# Fitting an antibody Fv to FlhD

We begin with an antibody Fv of 241 residues that, in the model, has no settled way of sitting on its target. That target is FlhD, a flagellar transcriptional regulator from Paraburkholderia.

Here is the target: MQDRTLTKKSDSLQAIAAFNQSYLLLAQRMLAEDREQAKRALGLSDSMATRICSLTASEIEVLAESSDVICQFRVDAAPGRA

And here is the starting design: VH: QVQLVQSGAEVKKPGSSVKVSCKASGGSIISMGISWVRQAPGQGLEWMGWIIALFDKTNYAQKFQGRVIITADESSNTAYMELNSLKSEDTAVYYCAKKTVLKDPKKGEKTSAAIGIWGQGTMVTVSS VL: DIVLTQTPLSLPVSLGDQASISCRSSQSLLDSNGDNYLHWYLQKPGQSPKLLIYKASNRLSGVPDRFSGSGSGTDFTLKISRVEAEDLGVYFCSQDVKRRPPTFGAGTKLELK

Structure prediction before any mutation:
């Protein structure tokens, strides 16, 4: 029988890592297509956009696994300001 | 191919501060998680804290909270560890270290990571 | 914090002996993916630690196959099948379970009798 408590905690941590990786990969794709639109859509500063674009796939995997949830709900998702 | 090169040995008086540098090559420091680990003479390894500069996130071991400041500077590709209010017990070799990306054959193309790249160490001696 | 207890702390050997080093964790290091976040390092005198074994049983490229790691959960073992002079030094286990402070065992000094 598996340790259900540890397994549940590990499942949540693995889900956070997968979410972070998916976010970073999506951000890279959007920035490559239209940088300024991606910055507005994702609420990114120019410096963060540049840093995200510079990440390799391997770096993304390591950072995603090592981090808390890296995005949060935007309090104002209305166009023009975020 | 990432390498971490640290600043040279220092001799300090009690009550002063030390700031050790860790310059990265073969990759950008902002995309790395950099840990600082120390080792007193003849003793084991003690993790002090970590920085992920991309997320502007630091995490300090409870023992060092309030005395240690870990930073990173993208333009110089260098991480720093500053330890304040030095005591003789702080005499140690201080290492910066990062996780290395490792293949996991059992998991196909999925990668693994463990601390695998260490700086050469910086001896800090605290004495009167 | 997760405590790693190594035994023995000192292991005198003759060259060619088999060596076995134990690392016991205060909490399970096994995650839901089946990974054990337990690693083994060798530190030779005057050098920084070098990674030998990651995730309990995987040898880093370039590490001789006389080194093997085993165990899961809370109990882990590093074995050296035939000790050579270059293997002498201090062996540390380390854990880096996600979102927890990393910790190290106290070390096992592998030394000549």
């Amino acid at each position: 029988m598996q340790d259900r408590t540890l397994t549940k905690k590990s499942d949540s941590l693995q889900a956070i890592a997968a979410f972070n990786q998916s976010y970073l990969l999506l951000a890279q794709r959007m920035l490559a297509e239209d940088r300024e639109q991606a910055k507005r859509a994702l609420g990114l500063s120019d410096s963060m956009a540049t840093r995200i674009c510079s990440l390799t796939a391997s770096e993304i995997e390591v950072l995603a696994e090592s981090s808390d949830v890296i995005c949060q709900f935007r309090v104002d998702a209305a166009p023009g300001r975020a | 191919q990432v390498q971490l090169v640290q600043s040279g040995a220092e001799v300090k008086k009690p009550g002063s501060s030390v700031k050790v540098s860790c310059k990265a090559s073969g990759g950008s420091i902002i995309s790395m998680g950099i840990s600082w680990v120390r080792q007193a003479p003849g003793q084991g390894l003690e993790w002090m804290g970590w920085i992920i500069a991309l997320f502007d996130k630091t995490n300090y071991a409870q023992k060092f909270q309030g005395r240690v400041i870990i930073t990173a500077d993208e333009s110089s590709n260098t991480a720093y560890m500053e330890l304040n209010s030095l005591k003789s017990e702080d005499t140690a070799v201080y290492y910066c270290a990062k996780k290395t990306v490792l293949k996991d054959p059992k998991k196909g193309e999925k990668t693994s990571a463990a601390i695998g790249i260490w700086g050469q160490g910086t001896m800090v001696t605290v004495s009167s | 914090d997760i405590v790693l207890t190594q035994t023995p702390l000192s292991l005198p050997v003759s060259l060619g002996d088999q060596a076995s080093i134990s690392c016991r964790s205060s909490q399970s290091l096994l995650d839901s993916n089946g990974d054990n976040y337990l690693h083994w390092y060798l530190q030779k005198p005057g050098q920084s630690p070098k990674l030998l074994i990651y995730k309990a049983s995987n040898r880093l490229s370039g590490v001789p196959d006389r080194f093997s790691g085993s165990g899961s959960g809370t109990d882990f073992t590093l074995k050296i099948s035939r000790v050579e002079a270059e293997d002498l030094g201090v062996y540390f286990c380390s854990q880096d379970v996600k979102r927890r402070p990393p910790t190290f065992g106290a070390g096992t000094k592998l030394e000549l009798k």

Every structure and every change in binding we discuss is a prediction, and none has been measured. Binder residues carry the label VH or VL, and all others belong to FlhD. Numbering runs sequentially along each chain, with no antibody scheme. Each mutant is made from, and compared with, the best design so far, which we call the working design.

## CDR-H2 and the two CDR3 loops

Introducing VH F55→I is predicted to lower binding to the target. The mutation trades an aromatic ring in CDR-H2 for a smaller, branched hydrocarbon. Neither version can be placed reliably on FlhD, so we have no contacts to explain the loss. We keep the phenylalanine.

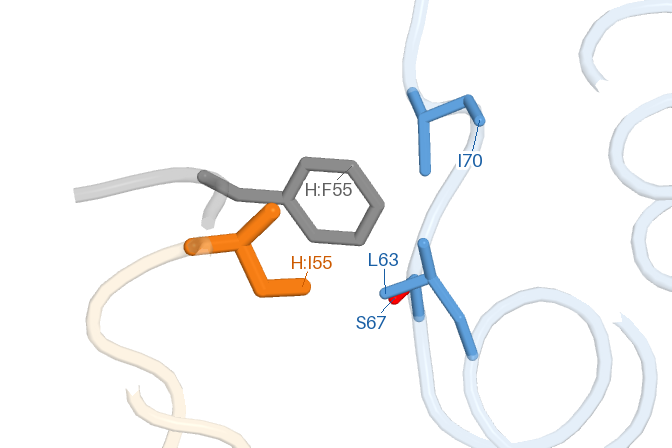
VH F55→I is shown with target L63, S67 and I70, with the old side chain gray, the new one orange and the target's residues blue. The close-ups each come from a single predicted structure, whose polar contacts are dashed; some don't hold up in repeat predictions, and the text doesn't count them.

With VH V101→A/VL R99→D, the predicted binding is tighter than the working design's, and a definite pose emerges. The small VH A101 in CDR-H3 rests against target S58. In CDR-L3, VL D99 lies against K9 and L13 and forms a salt bridge with K9. An acid plausibly suits that lysine better than an arginine does, though we cannot divide the credit between the mutations. Both go forward.

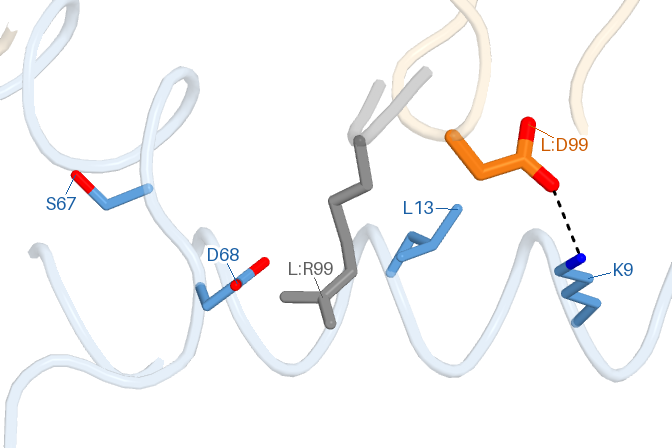
VL R99→D is shown with target K9, L13, S67 and D68.

Following VH F55→S/VH K57→N, we expect this binder to hold the target far less tightly. In the working design, the ring of VH F55 nestles against L63, S67 and I70, while VH K57 pairs with the charge of D68. Two short, neutral, polar side chains probably replace neither interaction, and the mutant loses its defined pose. We discard it.

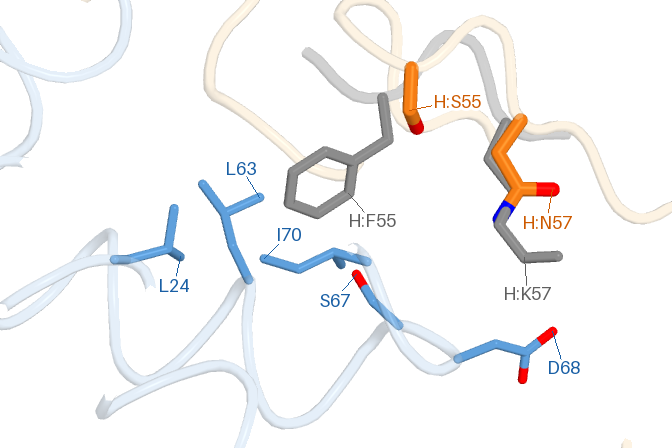
VH F55→S/VH K57→N is laid onto the earlier design's pose, beside target L24, L63, S67, D68 and I70.

If the binder takes on VH K99→Y, its predicted engagement with the target is severely impaired. This CDR-H3 lysine only grazes V62 and S66, yet with tyrosine there is no dependable pose. Such light contacts don't explain so large a loss. Perhaps the rigid ring disturbs the base of the loop. The lysine stays.

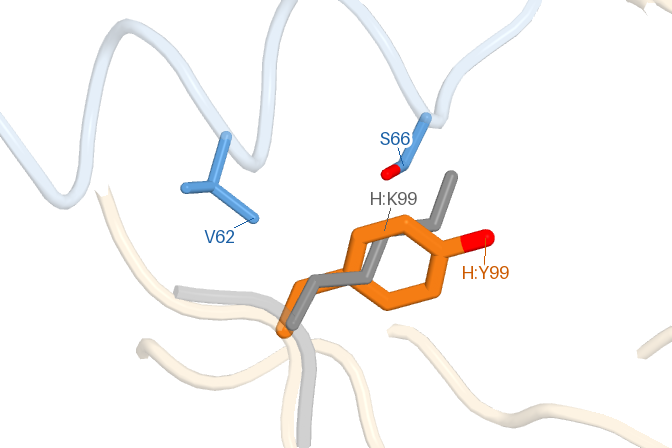
VH K99→Y is laid onto the earlier design's pose, beside target V62 and S66.

## The light chain and the target's N-terminal helix

VH T100→S/VL D99→R weakens binding in the model. At VH position 100, threonine and serine both just brush V62. The restored VL arginine still touches L13 and finds a salt bridge with D68, but it gives up both the packing and the salt bridge with K9. That suggests K9 is the more useful partner, although the VH mutation may contribute too. We take neither.

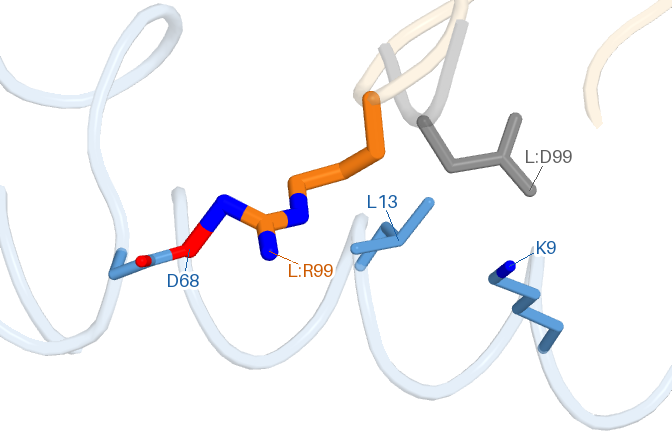
VL D99→R is shown with target K9, L13 and D68.

Carrying VL D31→S/VL S32→K, the modelled complex appears less stable than the working design's. Beforehand, VL D31 in CDR-L1 hydrogen-bonds to Q14, and VL S32 makes a backbone hydrogen bond with S10 and another hydrogen bond with D11. Afterwards, VL S31 hardly reaches S10, while VL K32 lies along T7 and D11 and forms a salt bridge with D11. Farther off, VH I52 loses contact with S66, and VH F55 with S67. The new charge pair seems a poor exchange for well-placed hydrogen bonds, so we keep the original residues.

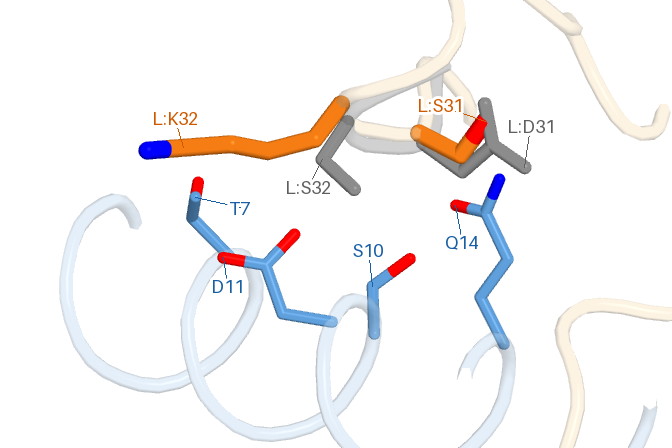
VL D31→S/VL S32→K is shown with target T7, S10, D11 and Q14.

## The heavy chain along target R51 to I70

Introducing VH K57→M is expected to leave binding about where it is. The salt bridge to D68 goes, but methionine settles against D68 and I70, and VH F55 picks up L24. Added packing may make up for the lost charge pair. With no clear gain, the working design retains lysine.

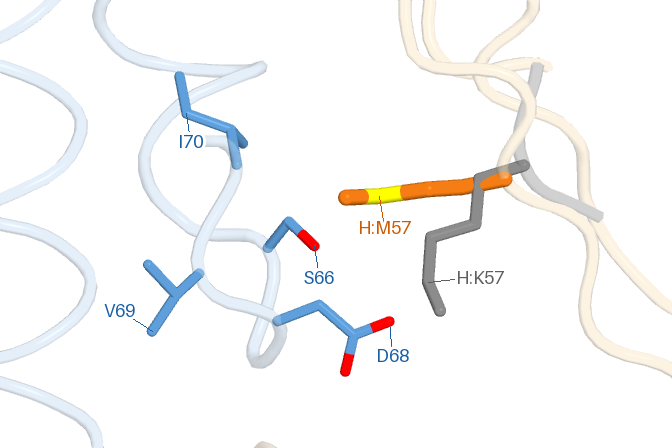
VH K57→M is shown with target S66, D68, V69 and I70.

For VH K99→Y/VH T111→N, the prediction is a much looser binder. In the working design, VH T111 both hydrogen-bonds to E61 and leans on it, and VH K99 skims V62 and S66. The mutant has no clear placement. Since the tyrosine causes the same collapse by itself, we learn little about the asparagine. Both are dropped.

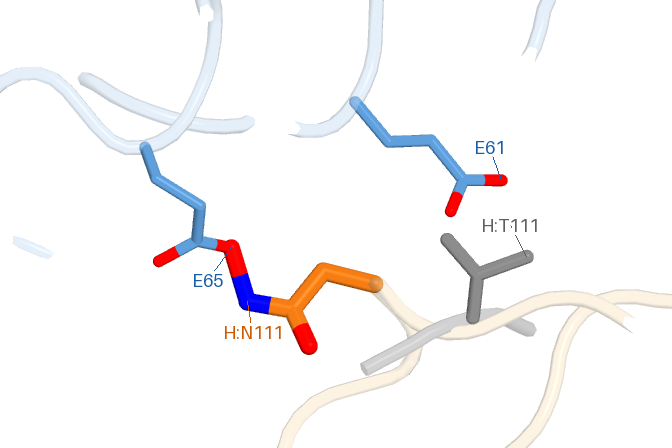
VH T111→N is shown with target E61 and E65.

Following VH I30→V/VH F55→S, the binder is predicted to bind far less tightly. Before the change, VH I30 in CDR-H1 rests on R51, and VH F55 covers L63, S67 and I70. After it, the pose is uncertain. Both mutants with serine at VH position 55 fare very badly, which points to the missing ring, though neither tests that serine alone. The working design stands.

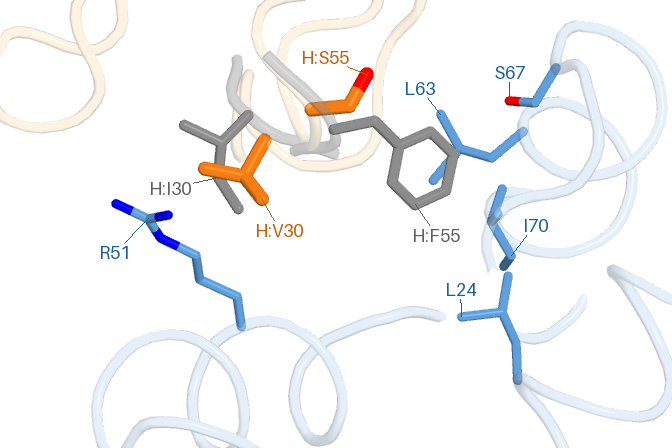
VH I30→V/VH F55→S is laid onto the earlier design's pose, beside target L24, R51, L63, S67 and I70.

## CDR-H3 and its neighbouring loops

If the binder takes on VH A113→V/VL Y37→H, its computed engagement with the target is enhanced. VH A113 touches only V62, whereas valine spreads across E61, V62 and E65 on the target helix. Meanwhile, VL Y37 has only a glancing contact with Q14, and the histidine has no lasting contact at all. Fuller packing by valine is the natural reading, but the mutations come together, and we carry both forward.

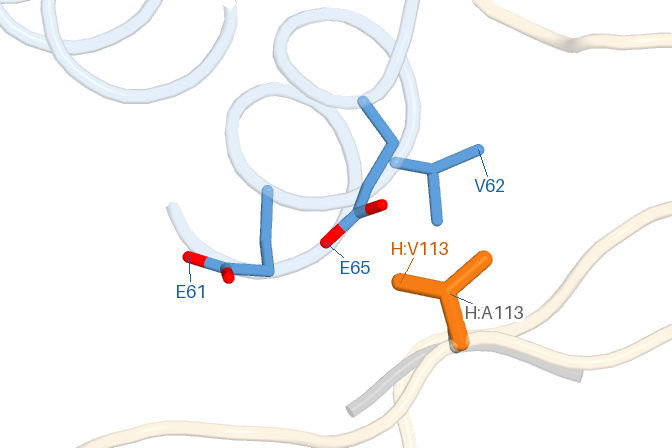
VH A113→V is shown with target E61, V62 and E65.

VH V113→T leaves predicted binding essentially unchanged. Threonine has nearly the shape of valine, stays against V62 and E65, and adds a hydrogen bond to E65. That bond may only repay the cost of taking a hydroxyl out of water. We stay with valine.

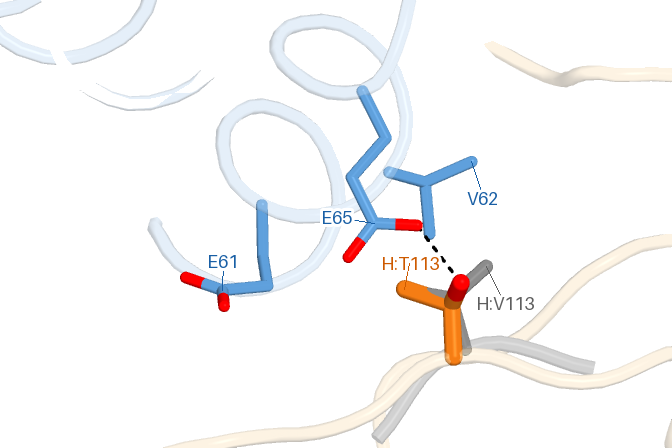
VH V113→T is shown with target E61, V62 and E65.

Carrying VH G108→P, the complex appears more stable in the model than the working design's. Neither residue keeps any contact with FlhD, so contacts offer no explanation. Proline restricts the backbone where glycine leaves it free, and it may hold CDR-H3 nearer its bound shape. The proline joins the working design.

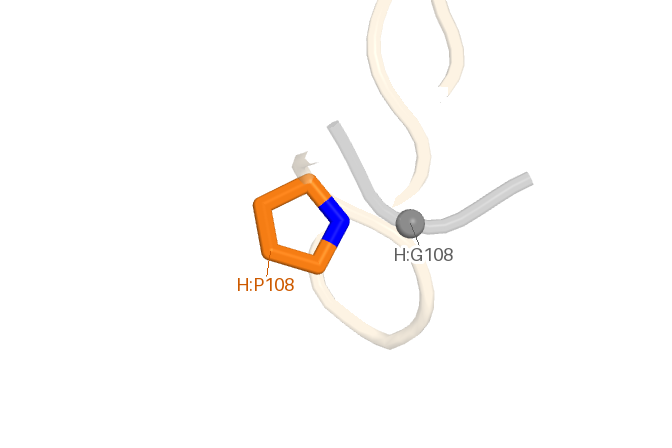
VH G108→P is shown with no target residue close enough to be drawn.

Introducing VH V113→P/VL D99→N is predicted to lower binding sharply. The neutral VL N99 keeps L13 but loses its packing and salt bridge with K9. VH P113 touches V62 and E65, as valine does, and also E61, but VH T111 no longer leans on E61. New contacts appear, from VH S31 to E59, VH F55 to L24 and VL Q27 to L6, without rescuing the mutant. The lost charge pair, a backbone strained by proline, or both could be responsible. Neither mutation is kept.

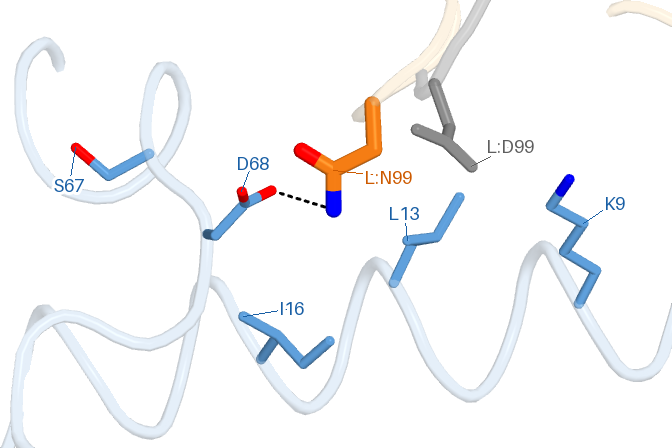
VL D99→N is shown with target K9, L13, I16, S67 and D68.

With VH G33→R/VH T100→S, the prediction is a tighter binder than the working design. Both positions merely brush V62, before and after, so their own contacts don't account for it. The gains lie elsewhere: VL S32 adds a hydrogen bond to S10, and VL D99 now reaches S67. The Fv may be seated a little differently. We adopt both mutations. Finding VH S100 in an improved design also suggests that VL D99→R drives the loss when those two are paired.

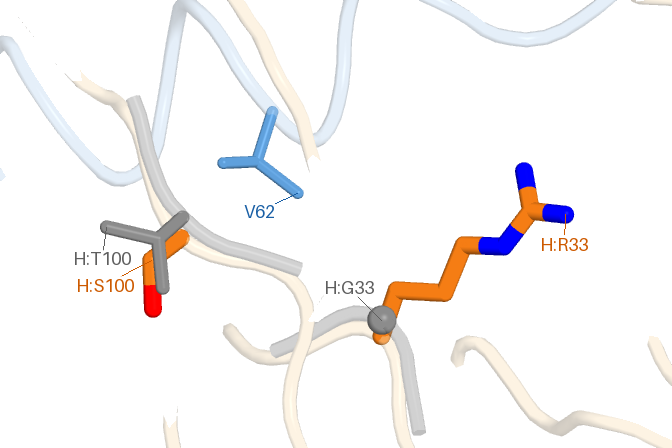
VH G33→R/VH T100→S is shown with target V62.

Following VH V113→R/VL R100→V, we expect the binder to bind less tightly. VH R113 keeps valine's contacts with V62 and E65, adds E61 and forms a salt bridge with E65. VH K99 moves against V62, but VL N33 loses its packing on Q14. VL position 100 has no stable target contact either way. The long arginine may shift the fit, or the VL mutation may alter CDR-L3, and we cannot tell which. We leave both behind.

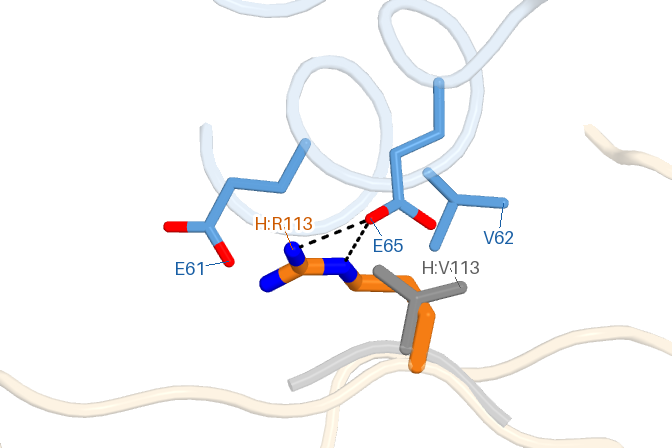
VH V113→R is shown with target E61, V62 and E65.

## The interface as a whole

The best design overall carries VH G33→R/VH T100→S/VH V101→A/VH G108→P/VH A113→V/VL Y37→H/VL R99→D. It is predicted to bind far better than the start, and our confidence in its modelled interface is moderate.

Here is its sequence: VH: QVQLVQSGAEVKKPGSSVKVSCKASGGSIISMRISWVRQAPGQGLEWMGWIIALFDKTNYAQKFQGRVIITADESSNTAYMELNSLKSEDTAVYYCAKKSALKDPKKPEKTSVAIGIWGQGTMVTVSS VL: DIVLTQTPLSLPVSLGDQASISCRSSQSLLDSNGDNHLHWYLQKPGQSPKLLIYKASNRLSGVPDRFSGSGSGTDFTLKISRVEAEDLGVYFCSQDVKDRPPTFGAGTKLELK

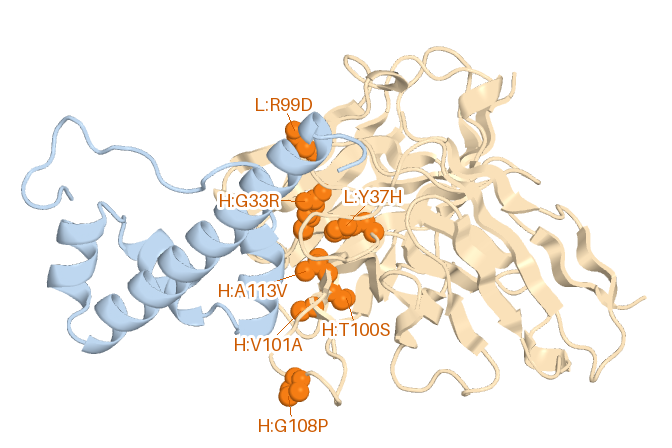
The whole final complex is shown with the target pale blue, the binder pale orange and the side chains that differ from the start as orange spheres.

So what does FlhD want from a binder? On the heavy-chain side, the predictions favor hydrophobic packing bordered by complementary charges. An aromatic VH F55 covers L63 and I70, and VH L54 lies on M48, R51 and L55. Target R51 also meets VH I30 and pairs with the framework residue VH E74. VH K57 pairs with D68, though methionine serves about as well.

In CDR-H3, they favor a compact, branched valine or threonine at VH position 113, against V62 and E65. The small VH A101 sits on S58, while VH K103 and VH T111 give E61 a salt bridge and a hydrogen bond. Proline is preferred to glycine at VH position 108, away from the target. On the light-chain side, they favor an acid at VL position 99 facing K9, and short polar residues at VL positions 31 to 33 to hydrogen-bond with S10, D11 and Q14.

The predictions argue against shrinking VH F55, putting tyrosine at VH position 99, or removing the charge of VL D99. They also caution against adding a long, basic side chain just to gain a salt bridge, because the new pair can come with lost contacts elsewhere.